# Side-chain replacements in a minibinder against thioredoxin peroxidase

The target is a bacterial thioredoxin peroxidase, an enzyme that reduces peroxides. The binding site spans helices, strands and loops, mixing hydrophobic and charged residues.

Target sequence: MVPGNPLTFVCPSEILAHHHRVAQFSEKGVELVGISVDSKFTHNGWRNTAVNDGGIGDIDFPLVADMNHEIMEAYGIVHPDGVALRASFLIDENFDVRHQVVNDLPLGRNVDEMLRMVDALDFHTAHGEVCPAGWNKGDEGMKDTPEGVADYLSKHADEL

Starting binder, 89 residues: LSYRELFRNLLYLLYLMDDDDNEITFENEGRTFTLTKVVEETDEYILRTYTVVDEDGDSVTLYIERPRDGSRPTMSVEGDGKRYTLRFR

Computed backbone of the complex, before any changes:
């Protein structure tokens, strides 16, 4: 088995899932960047291979080669076998990581969850309130005080 | 250009830059950008510095430092007189 090979595992499906959502990220002010330990030649091979043949085709966001593994090590996502875990990071304008997902190699990520977290961060930034468990855009927030938690739970506990 | 716009162009130019290159130039939307890579190796660390400069002389720099003692690498971004280090909150 060749973990992390995008032509033989879920990695191409994740790249395409992000590609299909580039406009949604852009509307929310998010710039997508893909990073992999494969060479630029391998990335170009994927882009030149049709989706029906196991490639990714032409995609609308950069795919940066981390040949020295420095980026994946800085993000703390190195698998013991020396490949990158399947990870996504939401990084704000201060270079702070606000949300991350780190999945084992057999588990592809849900890209819509990152879109949900962008909305949640925007809500928190705008209102100063916490986004409680399972929050979706349009839901009310929760004040981060004992009273605010009690108020929220009195209304919503049975729905969690 | 703004810090965010320059950083986007830095990332795009990193996508385009070959491992053996220390400089590439690219035109995007009628503007010219130059990415420069400088590698400093000492007994204590390897520092890779990537700087993008636009036609107006505005720049953003990405620093990636790998300590030789096996400690975790660090990443920092600098532009408009401000420097931010990658942090996990």
């Amino acid at each position: 088995m060749v973990p992390g090979n995008p032509l033989t595992f879920v990695c191409p499906s994740e790249i395409l899932a992000h590609h299909h959502r580039v406009a949604q990220f852009s509307e929310k002010g998010v710039e997508l960047v893909g990073i992999s330990v494969d060479s630029k030649f391998t990335h170009n091979g994927w882009r030149n291979t049709a989706v029906n043949d196991g490639g990714i085709g032409d995609i609308d966001f950069p795919l940066v080669a981390d040949m020295n593994h420095e980026i994946m090590e800085a993000y703390g996502i190195v698998h013991p076998d020396g490949v990158a875990l399947r990870a996504s990071f939401l990084i704000d304008e201060n270079f702070d990581v606000r949300h991350q997902v780190v999945n084992d190699l057999p588990l592809g990520r849900n890209v819509d969850e990152m879109l949900r977290m962008v909305d949640a961060l925007d809500f928190h930034t705008a209102h100063g309130e916490v986004c409680p468990a399972g929050w979706n855009k349009g839901d009310e927030g929760m004040k981060d005080t004992p009273e605010g938690v009690a108020d929220y739970l009195s209304k919503h506990a049975d729905e969690l | 250009l703004s810090y965010r716009e320059l950083f986007r162009n830095l990332l795009y130019l990193l996508y385009l830059m070959d491992d053996d290159d220390n400089e590439i130039t690219f035109e995007n939307e009628g503007r010219t950008f130059t990415l420069t890579k400088v590698v400093e190796e000492t007994d204590e660390y390897i520092l890779r510095t990537y700087t993008v400069v636009d036609e107006d002389g505005d720049s953003v720099t990405l620093y990636i430092e790998r300590p030789r003692d096996g400690s975790r690498p660090t990443m920092s971004v600098e532009g408009d007189g401000k420097r931010y280090t990658l942090r996990f909150r």

All structures and outcomes here are computed rather than measured, with each replacement's effect inferred from a predicted interface. Every step is compared with the current lead, initially the starting binder.

## Step 1: P73->V

From what the model says, P73->V likely has no effect on binding. The loop proline rests against target E73 and A74. Valine also reaches target E70, but neighbouring binder residues lose contacts, possibly cancelling the gain. Proline stays.

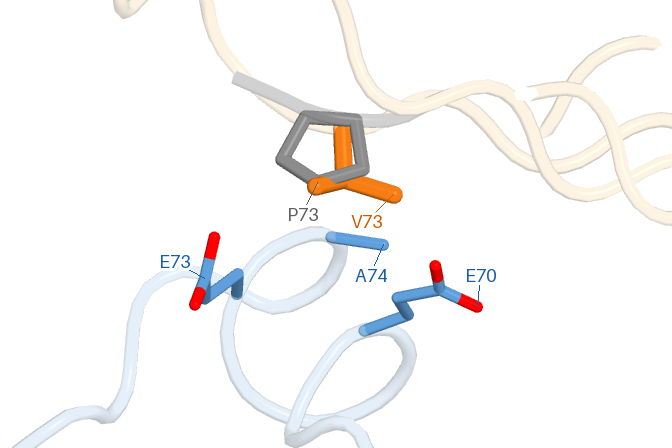
P73->V beside target E70, E73 and A74, with the old side chain gray, the new one orange and target residues blue. The close-ups each come from a single predicted structure, whose polar contacts are dashed; the text counts only contacts that most of the models share.

## Step 2: R48->E + R72->M

This pair probably makes a far worse binder. Binder R48 forms a salt bridge with target E70, while R72 hydrogen-bonds to the target backbone at E73, A74 and Y75. The variant cannot be placed reliably, so charge repulsion and lost hydrogen bonds are only plausible explanations. Both arginines stay.

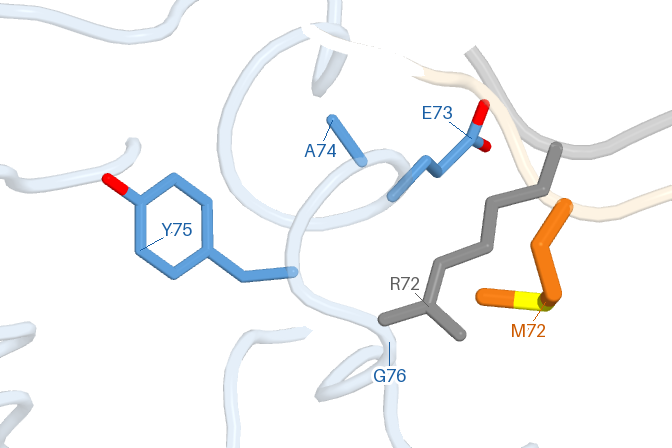
R72->M beside target E73, A74, Y75 and G76.

## Step 3: M17->Q

Under M17->Q, interaction with the target is predicted to be unaffected. The loop methionine hydrogen-bonds to target K40 through its backbone, whereas glutamine makes no lasting contact. That bond appears dispensable, and the current lead stands.

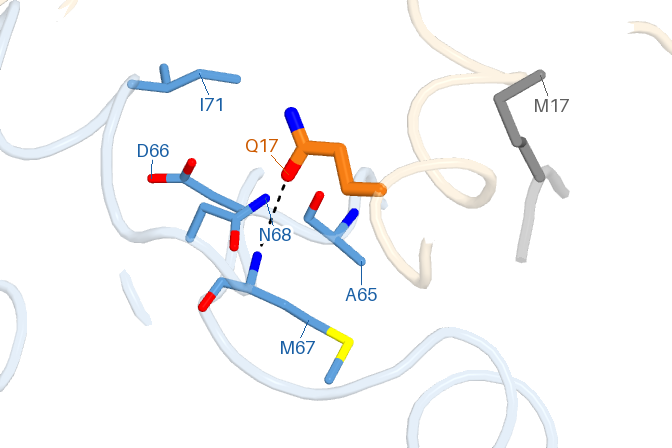
M17->Q near target M67, N68 and I71, with the old binder laid onto the new pose.

## Step 4: Y84->R

Predicted affinity for Y84->R is improved. On strand 6, both side chains lie against target N94, but arginine adds a hydrogen bond to the backbone of target E93. A long, flexible donor seems well suited to reaching this loop. R84 enters the current lead.

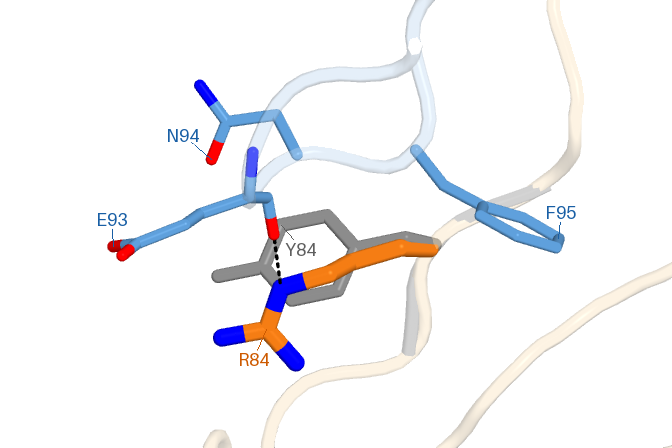
Y84->R beside target E93, N94 and F95.

## Step 5: V77->R + T85->W

The model suggests that this pair leaves binding unchanged. On strand 5, arginine keeps valine's contact with target F95 and bonds to the backbone of target E93. Binder R84 switches its hydrogen bond from there to target N94, and binder F7 leaves F95, suggesting an even trade. Binder position 85 only grazes the target with either residue. Neither replacement is kept.

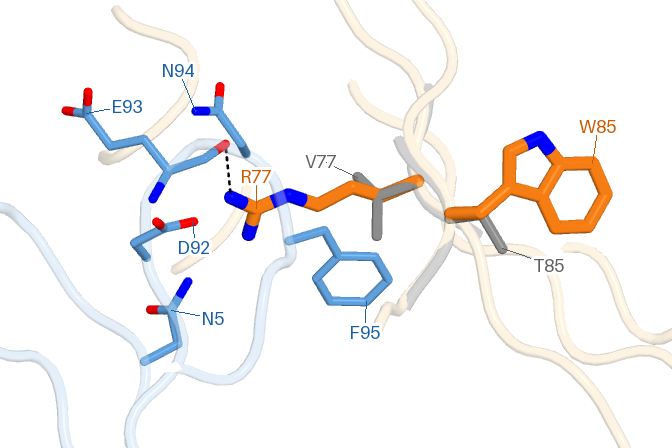
V77->R + T85->W near target E93, N94 and F95.

## Step 6: Y15->S

Y15->S probably gives a better binder. On helix 1, tyrosine hydrogen-bonds to target R47 and lies against R47, P62 and L63, while serine touches only target V64. The contacts do not explain the gain, though a small residue may let the helix settle more comfortably. S15 is carried forward.

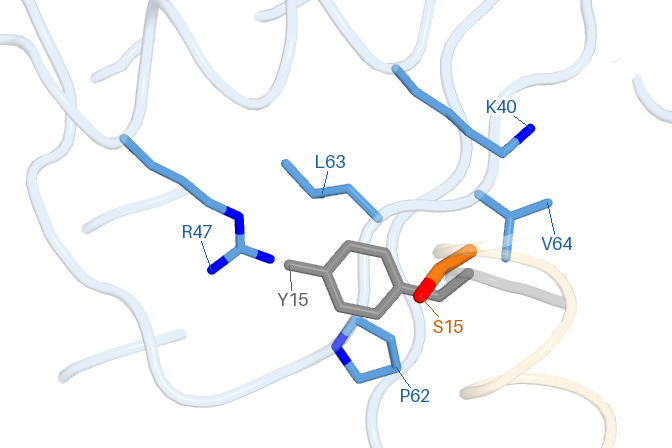
Y15->S among target K40, R47, P62, L63 and V64.

## Step 7: F88->L

With F88->L, binding is expected to be unaffected. Near the binder's C-terminus, phenylalanine meets target Y75, F89 and V97. Leucine retains only Y75, so a smaller hydrophobic group apparently suffices. The current lead keeps F88.

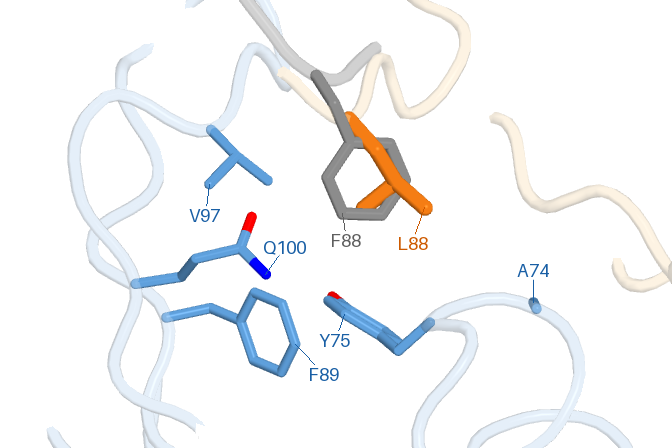
F88->L beside target Y75, F89 and V97.

## Step 8: L11->I + R87->N

Computed affinity for this pair is improved. On helix 1, isoleucine keeps leucine's contact with target V33 and adds P62. At loop position 87, asparagine preserves the backbone pairing with target F95 and V97, exchanging a salt bridge to target D96 for a hydrogen bond. Binder R4 also gains a salt bridge to target E93. Neither replacement can be credited alone, and both join the current lead.

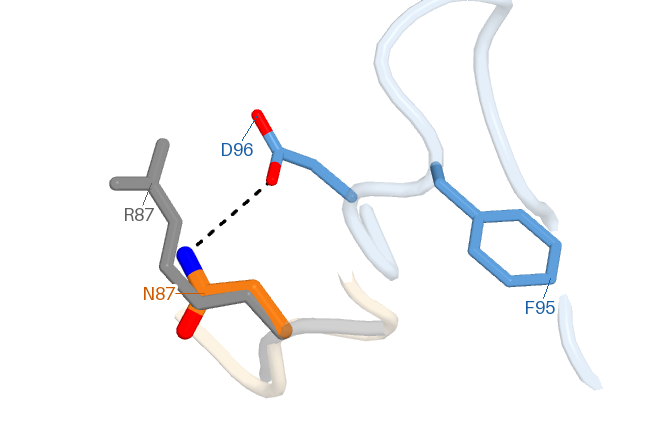
R87->N beside target F95 and D96.

## Step 9: R84->F + L86->V

According to the model, this pair likely diminishes binding greatly. Phenylalanine touches target N94 and F95 but cannot supply arginine's hydrogen bond to target E93. In the following loop, valine meets target Y75 and F95, as leucine does. Binder M75 loses target F95, and binder K82 loses its bond to target N94. Lost hydrogen bonds and altered packing may both matter. The pair is dropped.

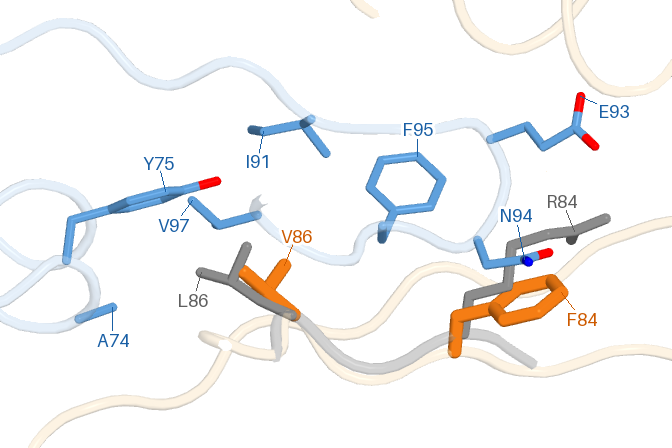
R84->F + L86->V near target Y75, E93, N94 and F95.

## Step 10: R66->Y + N87->R

This variant is probably a far worse binder. On strand 4, R66 forms salt bridges with target E70 and E73 and bonds to the backbone of target N68. Tyrosine touches both glutamates and hydrogen-bonds to E73, but carries no charge. Arginine at binder position 87 keeps the backbone pairing without asparagine's bond to target D96. Earlier leads tolerate R87, which casts suspicion on the tyrosine without isolating it. Neither is kept.

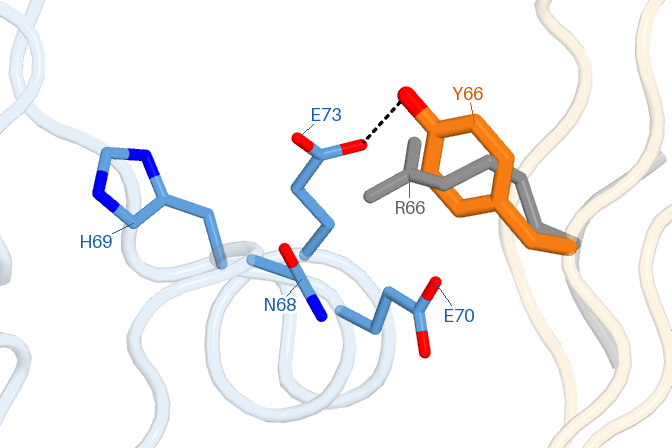
R66->Y beside target N68, H69, E70 and E73.

## Step 11: R66->K

Under R66->K, the modelled interaction is about as favourable as before. Lysine gives up the bond to target N68 and the salt bridge to E70, but still touches E70 and pairs with E73. Positive charge may therefore matter more than arginine's exact bonding pattern. R66 stays.

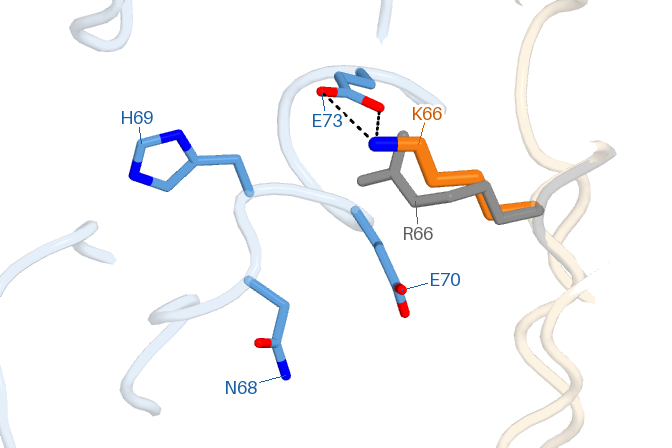
R66->K beside target N68, H69, E70 and E73.

## Step 12: R8->K

Predicted affinity for R8->K is unaltered. From helix 1, either residue lies against target E31 and forms a salt bridge with it, as befits a conservative exchange. The current lead retains R8.

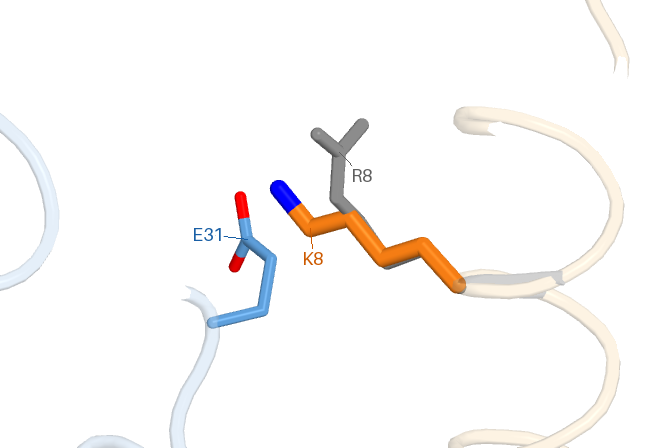
R8->K beside target E31.

## Step 13: R89->P

From what the model says, R89->P likely makes no difference to binding. The terminal arginine pairs with target D96 but also sits near the positive target R98. Proline touches target V97 instead, perhaps shedding attraction and repulsion in similar measure. It is not adopted.

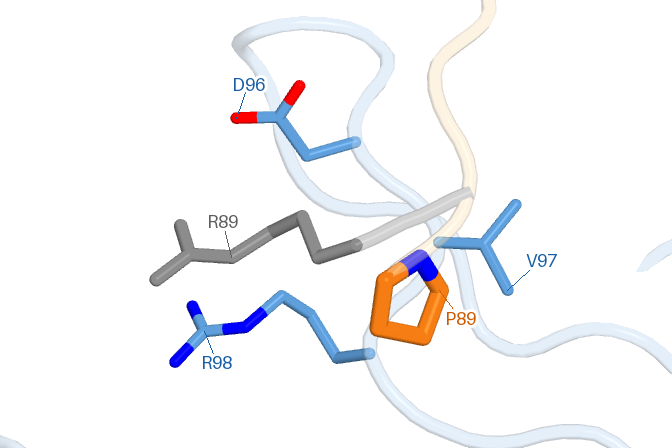
R89->P beside target D96, V97 and R98.

## Step 14: R48->E + R66->E

This pair probably yields a worse binder. The arginines on strands 3 and 4 both pair with target E70, and R66 also with target E73. Glutamates put negative charge beside those same acids, and some nearby hydrophobic packing is lost. Repulsion is the likely cause, and the arginines remain.

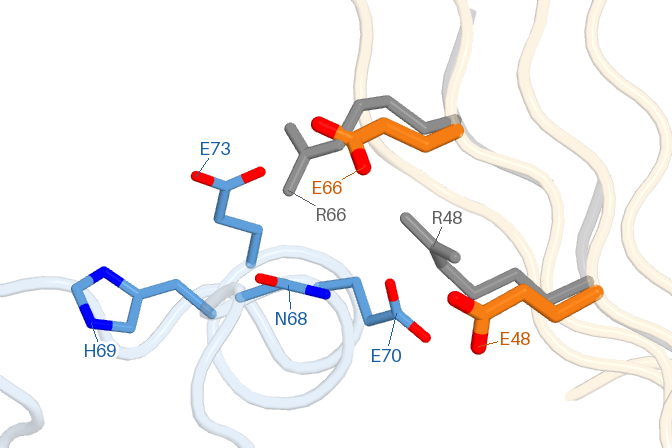
R48->E + R66->E near target N68, H69, E70 and E73.

## Step 15: F88->Q

With F88->Q, interaction is predicted to be disfavoured. Glutamine still touches target Y75 and V97 and adds a hydrogen bond to the Y75 backbone, but loses target F89. Leucine also loses F89 and is tolerated, so the likelier problem is a polar amide in hydrophobic surroundings. F88 stays.

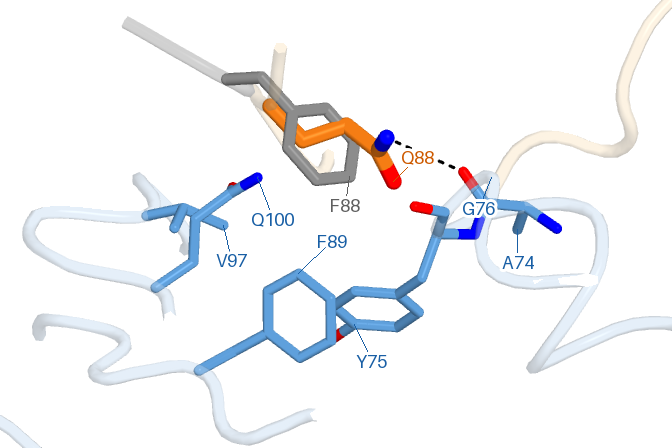
F88->Q beside target Y75, F89 and V97.

## Step 16: M75->Y

Computed affinity for M75->Y is severely compromised. From strand 5, the binder's methionine nestles among target I71, A74, Y75 and F95. The new tyrosine reaches only F95, and binder I64, R72 and K82 lose contacts too. A rigid ring probably cannot fit where the flexible chain does. Methionine is retained.

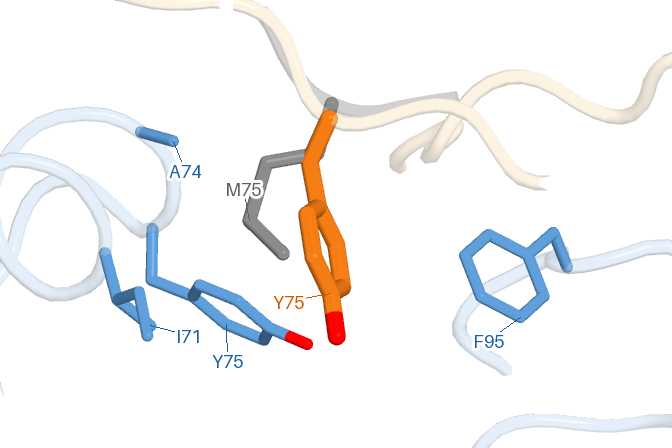
Binder M75->Y among target I71, A74, Y75 and F95.

## Step 17: S15->I

The model indicates that S15->I likely diminishes binding. Isoleucine adds target P62 and L63 to serine's contact with V64, yet binder R4, R8 and L14 each lose an interaction. As with tyrosine here, extra bulk may disturb how helix 1 sits. Serine stays.

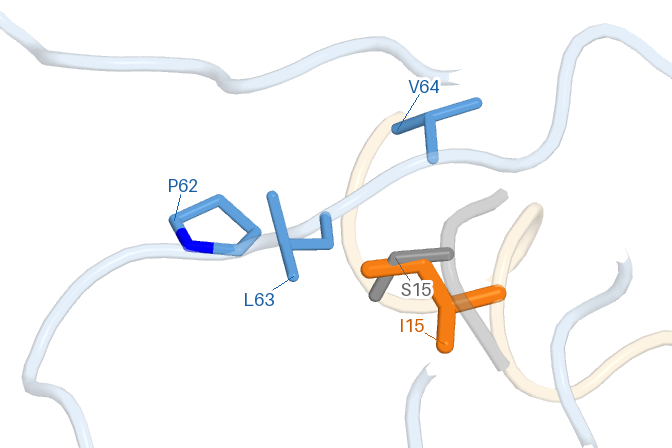
S15->I beside target P62, L63 and V64.

## Step 18: R4->D + R72->L

This pair probably makes a worse binder. On helix 1, R4 bonds to the backbone of target G29 and pairs with target E93, whereas aspartate holds no stable contact. The binder's loop residue R72 bonds to the target backbone at A74 and Y75, whereas leucine merely brushes target E73. Both replacements remove hydrogen-bond donors and positive charge, so either could be responsible. Neither is kept.

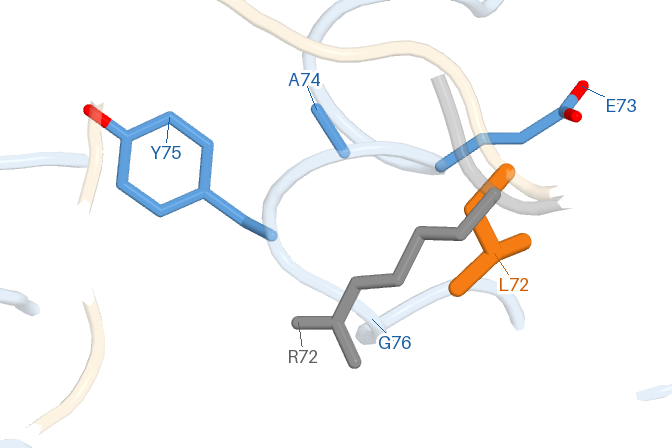
R72->L beside target E73, A74, Y75 and G76.

## L11->I + Y15->S + Y84->R + R87->N

The best design combines these replacements. It is predicted to bind far better than the start, with a confidently modelled interface.

Final sequence: LSYRELFRNLIYLLSLMDDDDNEITFENEGRTFTLTKVVEETDEYILRTYTVVDEDGDSVTLYIERPRDGSRPTMSVEGDGKRRTLNFR

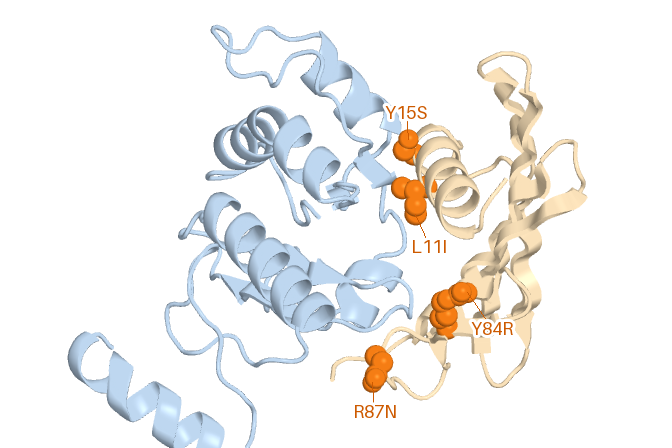
The final complex, with the target pale blue, the binder pale orange and side chains that differ from the start as orange spheres.

## What this target wants from a binder

The predictions favour a hydrophobic centre around target Y75 and F95, with flexible methionine at binder position 75 and phenylalanine or leucine at 88. Binder L86 packs alongside, while N87 pairs with the target backbone.

Around this centre, they favour positive side chains: binder R48 and arginine or lysine at 66 facing the acidic helix that bears target E70 and E73, and binder R84 reaching the backbone of target E93. Binder R4 and R72 also appear useful, although they, like R48, are tested only in pairs. On helix 1, small serine is preferred at 15, and I11 is favoured in combination with N87.

The predictions argue against acids facing the target's glutamates and, on the binder, against tyrosine at 75, polar glutamine at 88 and bulk at 15. A side chain's extra contacts should always be weighed against what its neighbours lose.